# Refining an antibody Fv against a Providencia helix-turn-helix protein

The surface this antibody covers is a mostly helical face of a helix-turn-helix protein from Providencia, where charged side chains surround a patch of greasy and aromatic ones. Every structure and binding outcome here is a computed prediction, and nothing has been measured.

Target: MMKNREINIRFGMYVQYMRKHKGISGAEFARRLNVSQQQVSRYEKGVTTVNLLMMEKIINALELRWDEFIHQIIYAESPSWLRVRSRTVERKIPMNNQH

Starting Fv: VH: QVQLVQSGAEVKKPGASVKVSCKASGYTFTNYGMSWVRQAPGQGLEWMGVIFSSGSTKYAQKLQGRVTMTTDTSTSTAYMELRSLRSDDTAVYYCARSTFNSFSVWGQGTTVTVSS VL: DIQMTQSPSSLSASVGDRVTITCRASEDIGRFLSWYQQKPGKAPKLLIYAAELRATGVPSRFSGSGSGTDFTLTISSLQPEDFATYYCQQGYELTTFGQGTKLEIK

Predicted starting complex, target first:
């Protein structure tokens, strides 16, 4: 089974989730990307493969952080085949005023 | 061990308000939205609304005007307040962490009983 | 509002049976469909998200399929612990749950 389909679906769902999280309409998001609302829908449904340049445009248009994107798409709630590398390099992040 | 722990059961009279808390642990609270879902006795699940970490909210239209969802990021706690209670608001109220427009982690539920 | 209709409302089956539950959306929701299992007195548990992806720790006998408006949850070999109520949920535009399917084991 091709794993690329799962990643496209997770990316599209994350993009829509974060767009709604930030209160950005589909029409406004389309305007920021200079694409149609139909194309925004295709990205968010995961039916269009997104290259690195468009991925960067989407991340910038929604003012997302690359580290959160990588965590949410690659590592969070992911199948085991996606999580191997994060376990070997994960570091404890200090919690200010919580220690 | 991601966990959502809710406040205890409540008994209320019609016309009163209830505020249920949901304390999160084991994850970065501000990376996820929090939804509230209720279930009347013997009935299905009913989505009530969501609060995003930005403070933005979306409520089910049926509840618009009666519900307020808030968060306190310093305590990693979400709150749902339902006002002008009616007997048909008797239900178990769940908080649920939203992941990819799905609910990956659920609280244990809070029973709210509205009776005269 | 996007309406979600589950079928059947209830069913009885034996251990080892293959069980299929369907969910229909009133409009195209892509793959923004999740399935939950709820046992009496417990919170729901996420089984499937994105129509076909198993949540962490969910046994492989659970599978989801579909896109657009028609979705299916399949349990390939029913186990005694699978006695529960199952819900579908769309996450495309706000959120709506199906009415539930009660699975009783004979």
């Amino acid at each position: 089974m091709m794993k690329n389909r799962e990643i496209n679906i997770r990316f599209g769902m994350y993009v829509q989730y974060m767009r709604k999280h930030k209160g950005i309409s589909g029409a406004e998001f389309a305007r920021r990307l200079n694409v149609s609302q139909q194309q925004v829908s295709r990205y968010e449904k995961g039916v269009t493969t997104v290259n690195l340049l468009m991925m960067e445009k989407i991340i910038n248009a929604l003012e997302l952080r690359w580290d959160e994107f990588i965590h949410q798409i690659i590592y969070a709630e992911s199948p085991s085949w996606l999580r191997v590398r994060s376990r070997t390099v994960e570091r404890k992040i200090p919690m200010n005023n919580q220690h | 061990q991601v966990q959502l722990v809710q406040s205890g059961a409540e008994v209320k009279k019609p016309g009163a308000s209830v505020k249920v808390s949901c304390k999160a642990s084991g994850y970065t609270f501000t990376n996820y939205g929090m939804s509230w879902v209720r279930q009347a006795p013997g009935q299905g699940l009913e989505w009530m609304g969501v609060i995003f970490s930005s403070g933005s909210t979306k409520y089910a239209q049926k509840l618009q005007g009666r519900v307020t969802m808030t968060t306190d990021t310093s305590t990693s706690t979400a709150y749902m307040e339902l006002r002008s209670l009616r007997s048909d608001d008797t239900a178990v109220y769940y908080c649920a962490r939203s992941t990819f427009n799905s609910f990956s982690v659920w609280g244990q539920g809070t029973t709210v009983t509205v009776s005269s | 509002d996007i309406q979600m209709t589950q079928s059947p409302s209830s069913l009885s089956a034996s251990v080892g049976d293959r069980v299929t539950i369907t969910c229909r959306a009133s409009e195209d929701i892509g793959r923004f469909l999740s399935w939950y299992q709820q046992k009496p007195g417990k919170a729901p548990k996420l089984l499937i998200y994105a129509a076909e992806l198993r949540a962490t720790g969910v046994p492989s006998r659970f599978s989801g399929s579909g896109s657009g408006t028609d979705f299916t949850l399949t349990i390939s070999s029913l186990q005694p612990e699978d006695f529960a109520t199952y819900y579908c949920q769309q996450g495309y535009e706000l959120t709506t749950f199906g009415q539930g399917t009660k699975l009783e084991i004979k």

Numbering runs sequentially along each chain, without an antibody numbering scheme. Binder residues are marked VH or VL, and unmarked residues belong to the target.

At the start, VH F100 lies among R10, M13, Y14 and Q72, with VL F32 and VL A50 also against M13. Salt bridges join VH R97 to E77 and VL E52 to R5. Each step is compared with the baseline, the best design up to that point.

## Step 1: VL Y49R

With the framework swap VL Y49R, the Fv is predicted to bind worse. The tyrosine hydrogen-bonds to R10, whereas the arginine variant cannot be placed reliably on the target. Putting a positive charge beside R10 while removing its partner is a plausible cause. The tyrosine stays.

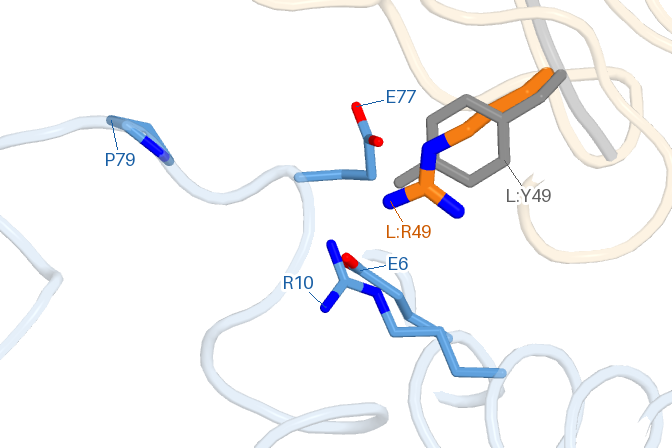
VL Y49R near target E6, R10, E77 and P79, with the old side chain gray, the new one orange and target residues blue. The close-ups each come from a single predicted structure, whose polar contacts are dashed; a bond that most other predictions lack is treated as absent in the text.

## Step 2: VH S98T

VH S98T, in CDR-H3, leaves predicted binding about the same. Serine has no consistent target contact, while threonine, larger by a methyl group, rests against Y17. That added contact brings no clear benefit, and the baseline stands.

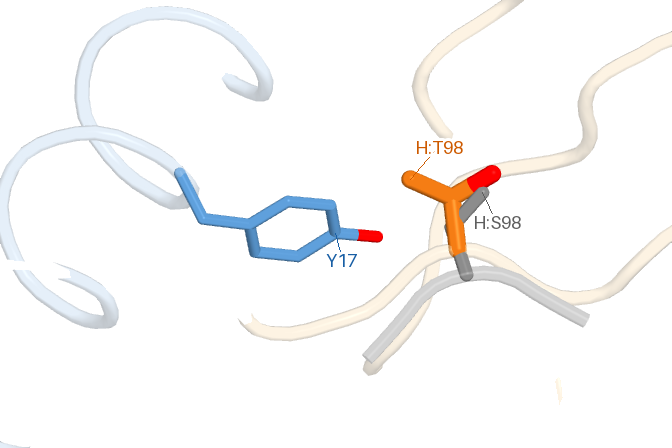
VH S98T beside target Y17.

## Step 3: VH G33D

Predicted binding is essentially unchanged by VH G33D in CDR-H1. Neither glycine nor aspartate engages the target consistently, so the new charge seems tolerated but unused. The swap is set aside.

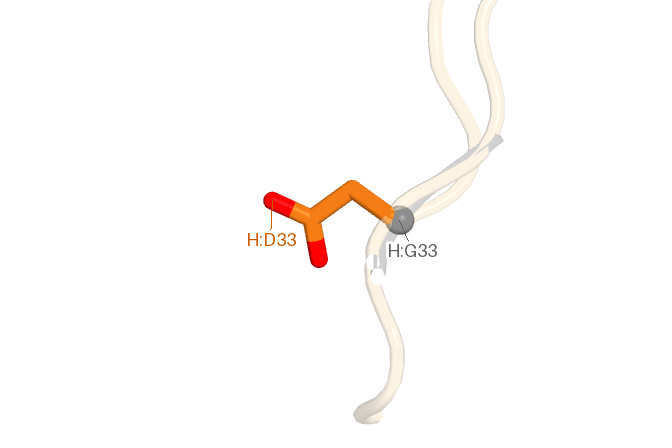
VH G33D, with the old binder overlaid on the new pose and no target residue near enough to draw.

## Step 4: VL G30N

The VL G30N variant, altered in CDR-L1, is predicted to bind better. Glycine makes no lasting contact, but asparagine hydrogen-bonds to Q16 and the backbone of E44, and the Fv shifts on the target. An amide can both donate and accept hydrogen bonds, which probably suits this polar edge. This becomes the baseline.

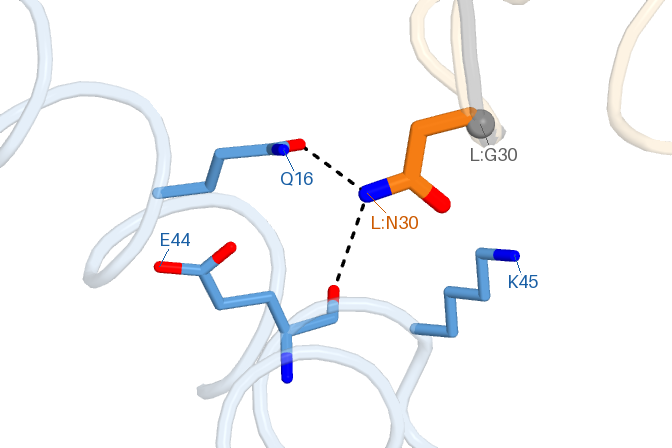
VL G30N with target Q16, E44 and K45, the old binder overlaid on the new pose.

## Step 5: VH F100Y and VL E52L

Together, VH F100Y in CDR-H3 and VL E52L in CDR-L2 give an Fv predicted to bind far worse. In the baseline, the phenylalanine nestles among R10, M13, Y14, Y17 and Q72, and the glutamate pairs with R5. The variant has no dependable binding pose. A hydroxyl may crowd the ring's site, and leucine cannot form a salt bridge, but the two effects are inseparable here. Both swaps are dropped.

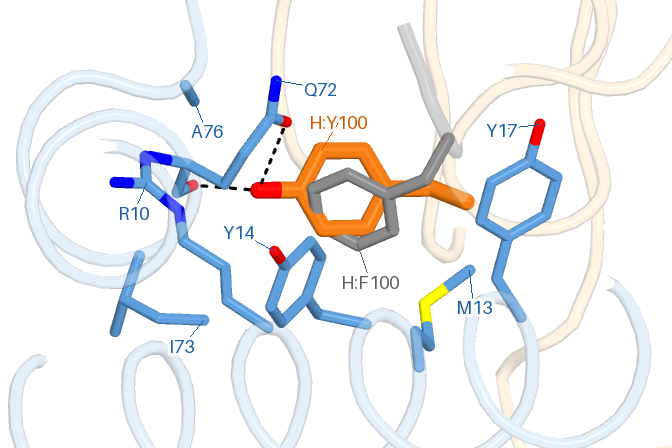
VH F100Y among target R10, M13, Y14, Y17, Q72, I73 and A76.

## Step 6: VL R31A

VL R31A, in CDR-L1, is predicted to bind worse. Although the arginine sits near the like-charged R5, it also lies along I9 and hydrogen-bonds to the backbone of K45. Alanine only grazes M13.

The pose moves: VH Y32 trades H71 for Q72, VH F100 leaves Y17, and VL N30 loses its bond to Q16. The arginine's reach apparently outweighs any repulsion, and it is retained.

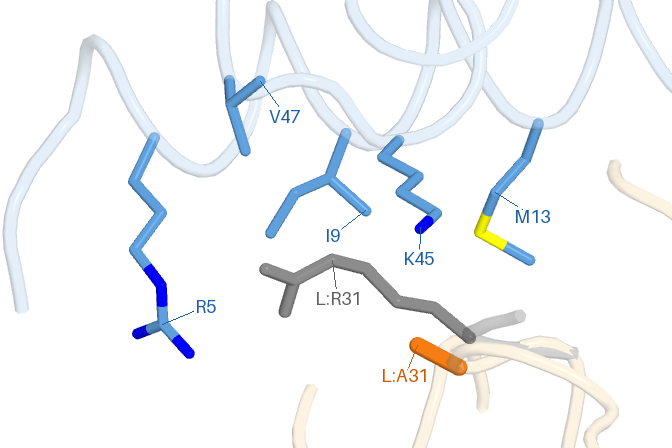
VL R31A with target R5, I9, M13, K45 and V47.

## Step 7: VH F100L and VL D28S

Combining VH F100L with VL D28S in CDR-L1 yields a design predicted to bind far worse. Its position on the target is too uncertain to assign contacts. The aspartate has no regular target partner in the baseline, so suspicion falls on replacing the broad phenylalanine ring with a smaller, branched leucine, though neither swap is tested alone. Neither is kept.

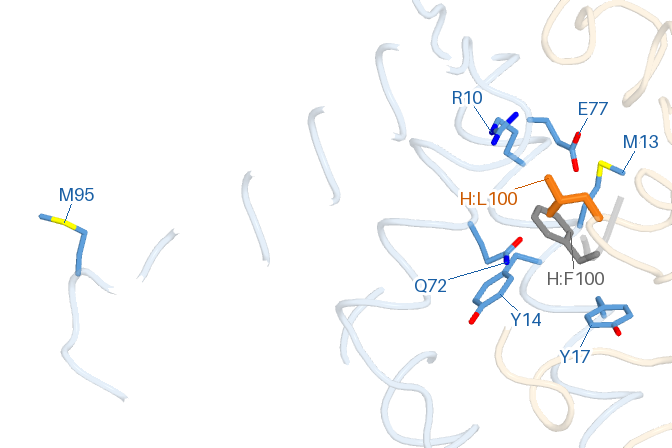
VH F100L among target R10, M13, Y14, Y17, Q72, E77 and M95.

## Step 8: VH T99N

VH T99N, in CDR-H3, makes little difference to predicted binding. Both side chains lean on E77, but the hydrogen bond moves from E77 with threonine to Q72 with asparagine.

Elsewhere, VL N30 settles against Q16 and VL L53 against I9. Meanwhile VH N31 loses its backbone bond to Q72, VH Y32 leaves A76, and VH F100 leaves R10. Gains and losses seem to cancel, and threonine remains.

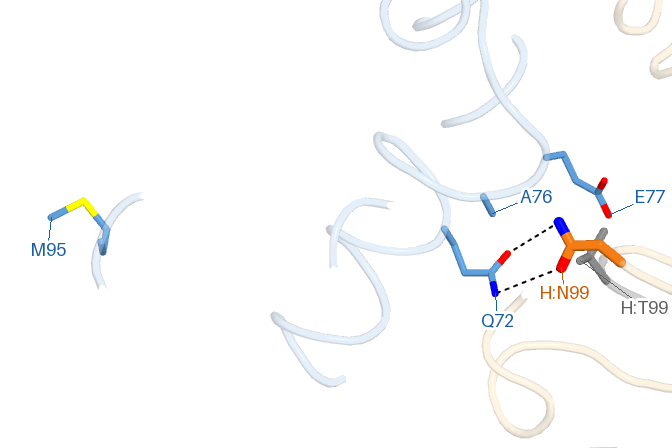
VH T99N near target Q72, A76, E77 and M95.

## Step 9: VH S54M

The CDR-H2 swap VH S54M is predicted to bind about as well as the baseline. Even the longer methionine finds no stable hold on the target, just as serine finds none. It is not carried forward.

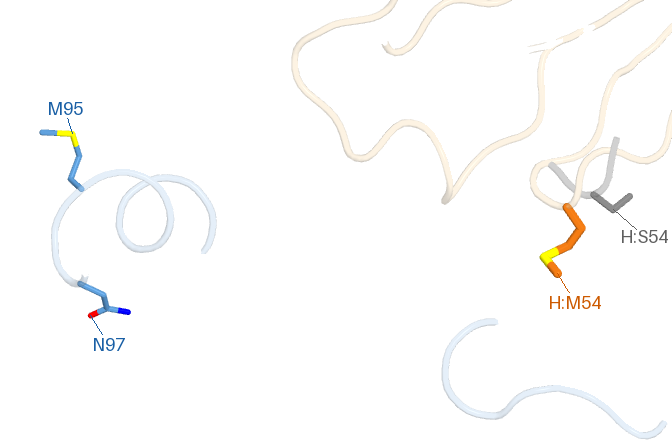
VH S54M near target M95 and N97.

## Step 10: VL Y92V

With VL Y92V in CDR-L3, the antibody is predicted to bind worse. Tyrosine lies against K20, while valine merely brushes Y17 and K20. A ring offers a broad surface for lysine's hydrocarbon stem, which valine is probably too short to match. Tyrosine is kept.

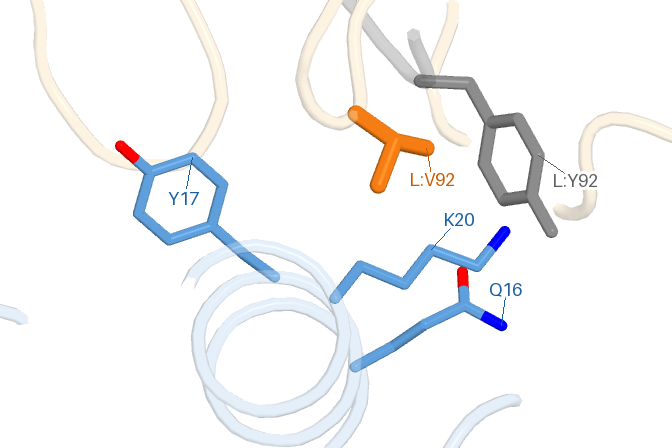
VL Y92V with target Q16, Y17 and K20.

## Step 11: VL E52D

VL E52D is predicted to bind better. Both acids form a salt bridge with R5, so the contacts alone do not explain the gain. Aspartate, shorter by a methylene, may give up less flexibility on pairing. It joins VL N30 in the new baseline.

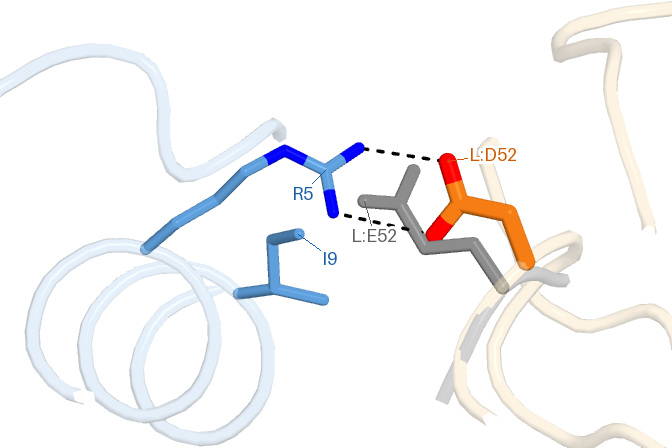
VL E52D beside target R5 and I9.

## Step 12: VH N31S

Predicted binding holds level after VH N31S in CDR-H1. Asparagine contacts H71 and hydrogen-bonds through its backbone to Q72. Serine keeps H71 and meets M95 but lacks that bond. The exchange looks even, and the baseline is unchanged.

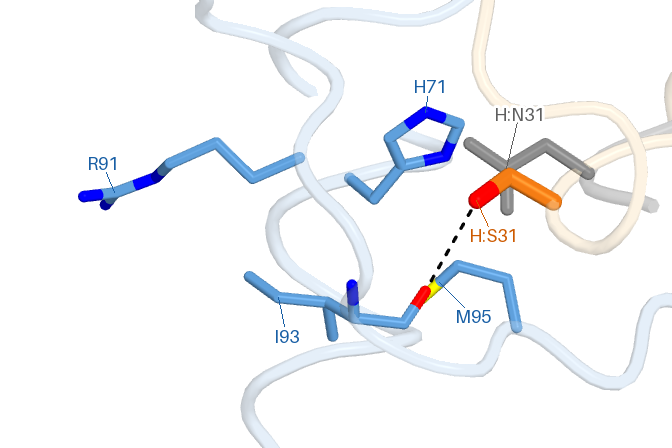
VH N31S near target H71, R91, I93 and M95.

## Step 13: VH T99S

The Fv carrying VH T99S is predicted to bind worse. Serine still sits against E77, as threonine does, but VH Y32 loses contact with H71. Since asparagine is tolerated in step 8, this position may need more bulk than serine supplies. The swap is rejected.

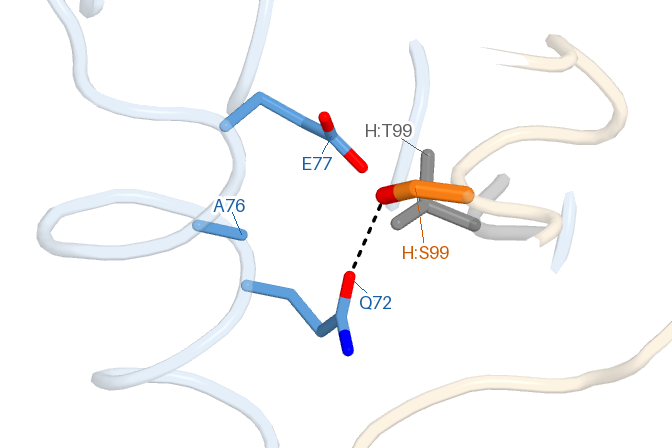
VH T99S with target Q72, A76 and E77.

## Step 14: VH G33D and VL G91N

VH G33D returns alongside VL G91N in CDR-L3, and the pair is predicted to bind better. Neither glycine has a consistent target contact, whereas each new side chain lightly touches Y17. Elsewhere, VL T56 gains a hydrogen bond to R83.

Such light contacts explain little. VH G33D alone is neutral on an earlier baseline and VL G91N is never tried alone, so the credit belongs to the pair. Both enter the baseline.

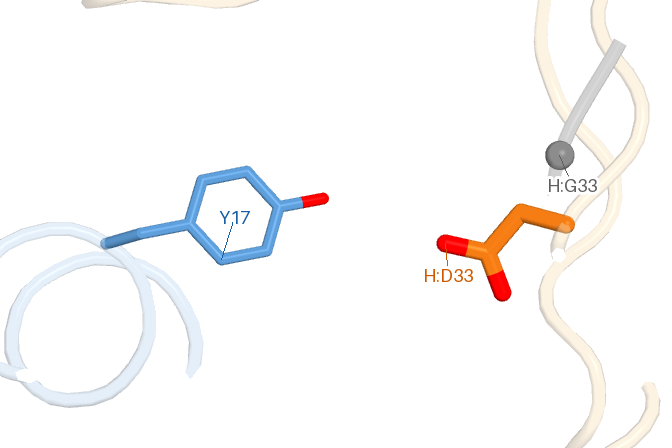
VH G33D beside target Y17.

## Step 15: VL A55Q

VL A55Q, in CDR-L2, has no clear effect on predicted binding. A glancing contact between alanine and R83 gives way to an equally faint one between glutamine and E77. Alanine stays.

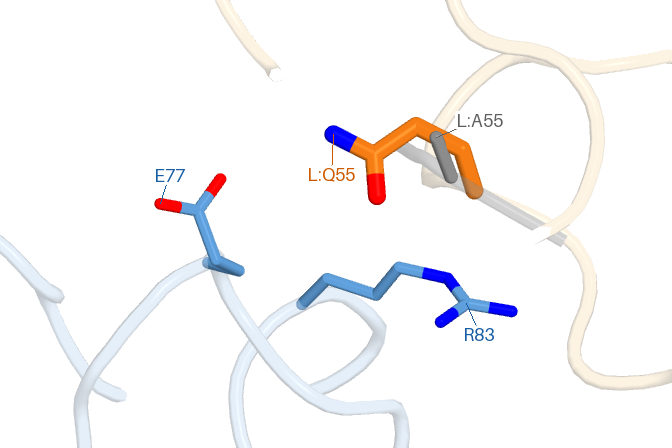
VL A55Q with target E77 and R83.

## Step 16: VH T99S

Repeated on the current baseline, VH T99S is again predicted to bind worse. Threonine rests against E77, but serine only skims Q72 and E77, and the bond from VL T56 to R83 disappears. This supports the inference that serine is too small here, and threonine is retained.

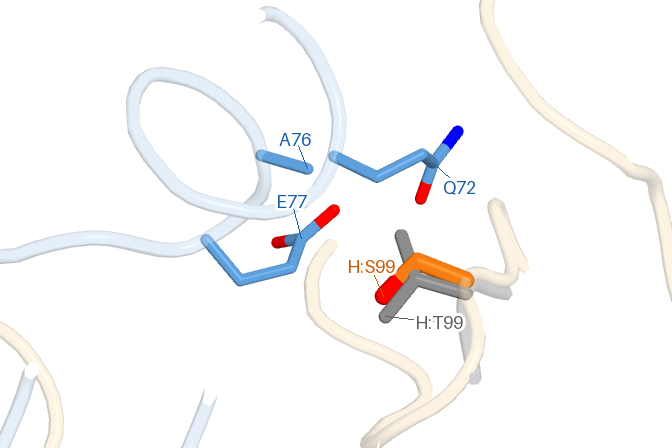
VH T99S near target Q72, A76 and E77.

## The resulting design

The best design comes from step 14 and carries VH G33D, VL G30N, VL E52D and VL G91N. It is predicted to bind far better than the starting Fv, with a confidently modelled interface.

Final Fv: VH: QVQLVQSGAEVKKPGASVKVSCKASGYTFTNYDMSWVRQAPGQGLEWMGVIFSSGSTKYAQKLQGRVTMTTDTSTSTAYMELRSLRSDDTAVYYCARSTFNSFSVWGQGTTVTVSS VL: DIQMTQSPSSLSASVGDRVTITCRASEDINRFLSWYQQKPGKAPKLLIYAADLRATGVPSRFSGSGSGTDFTLTISSLQPEDFATYYCQQNYELTTFGQGTKLEIK

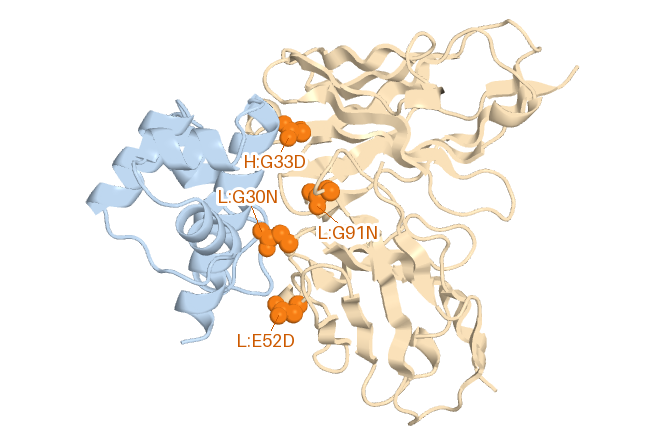
The final complex, with the target pale blue, the binder pale orange and side chains that differ from the start as orange spheres.

## What this target wants

At the center, the predictions favor aromatic rings over M13 and Y17, supplied by VH F100 and VL F32. Further out, VH F52 covers H21, VH Y32 covers H71 and A76, and VL Y92 lies against K20.

Around the rim, they favor complementary charges: VL D52 for R5, with aspartate preferred over glutamate, VL E93 for K20, and VH R97 for E77. Hydrogen bonds come from the amide of VL N30 to Q16 and the E44 backbone, from VL Y49 to E6 and R10, and from VL T56 to R83. VL R31 offers a long side chain against I9, and VH position 99 suits threonine or asparagine. VH D33 and VL N91 are favored together beside Y17.

The predictions argue against arginine at VL position 49 and against trimming VL R31 to alanine, VL Y92 to valine or VH T99 to serine. Replacing VH F100 also looks risky, although that evidence comes only from paired swaps.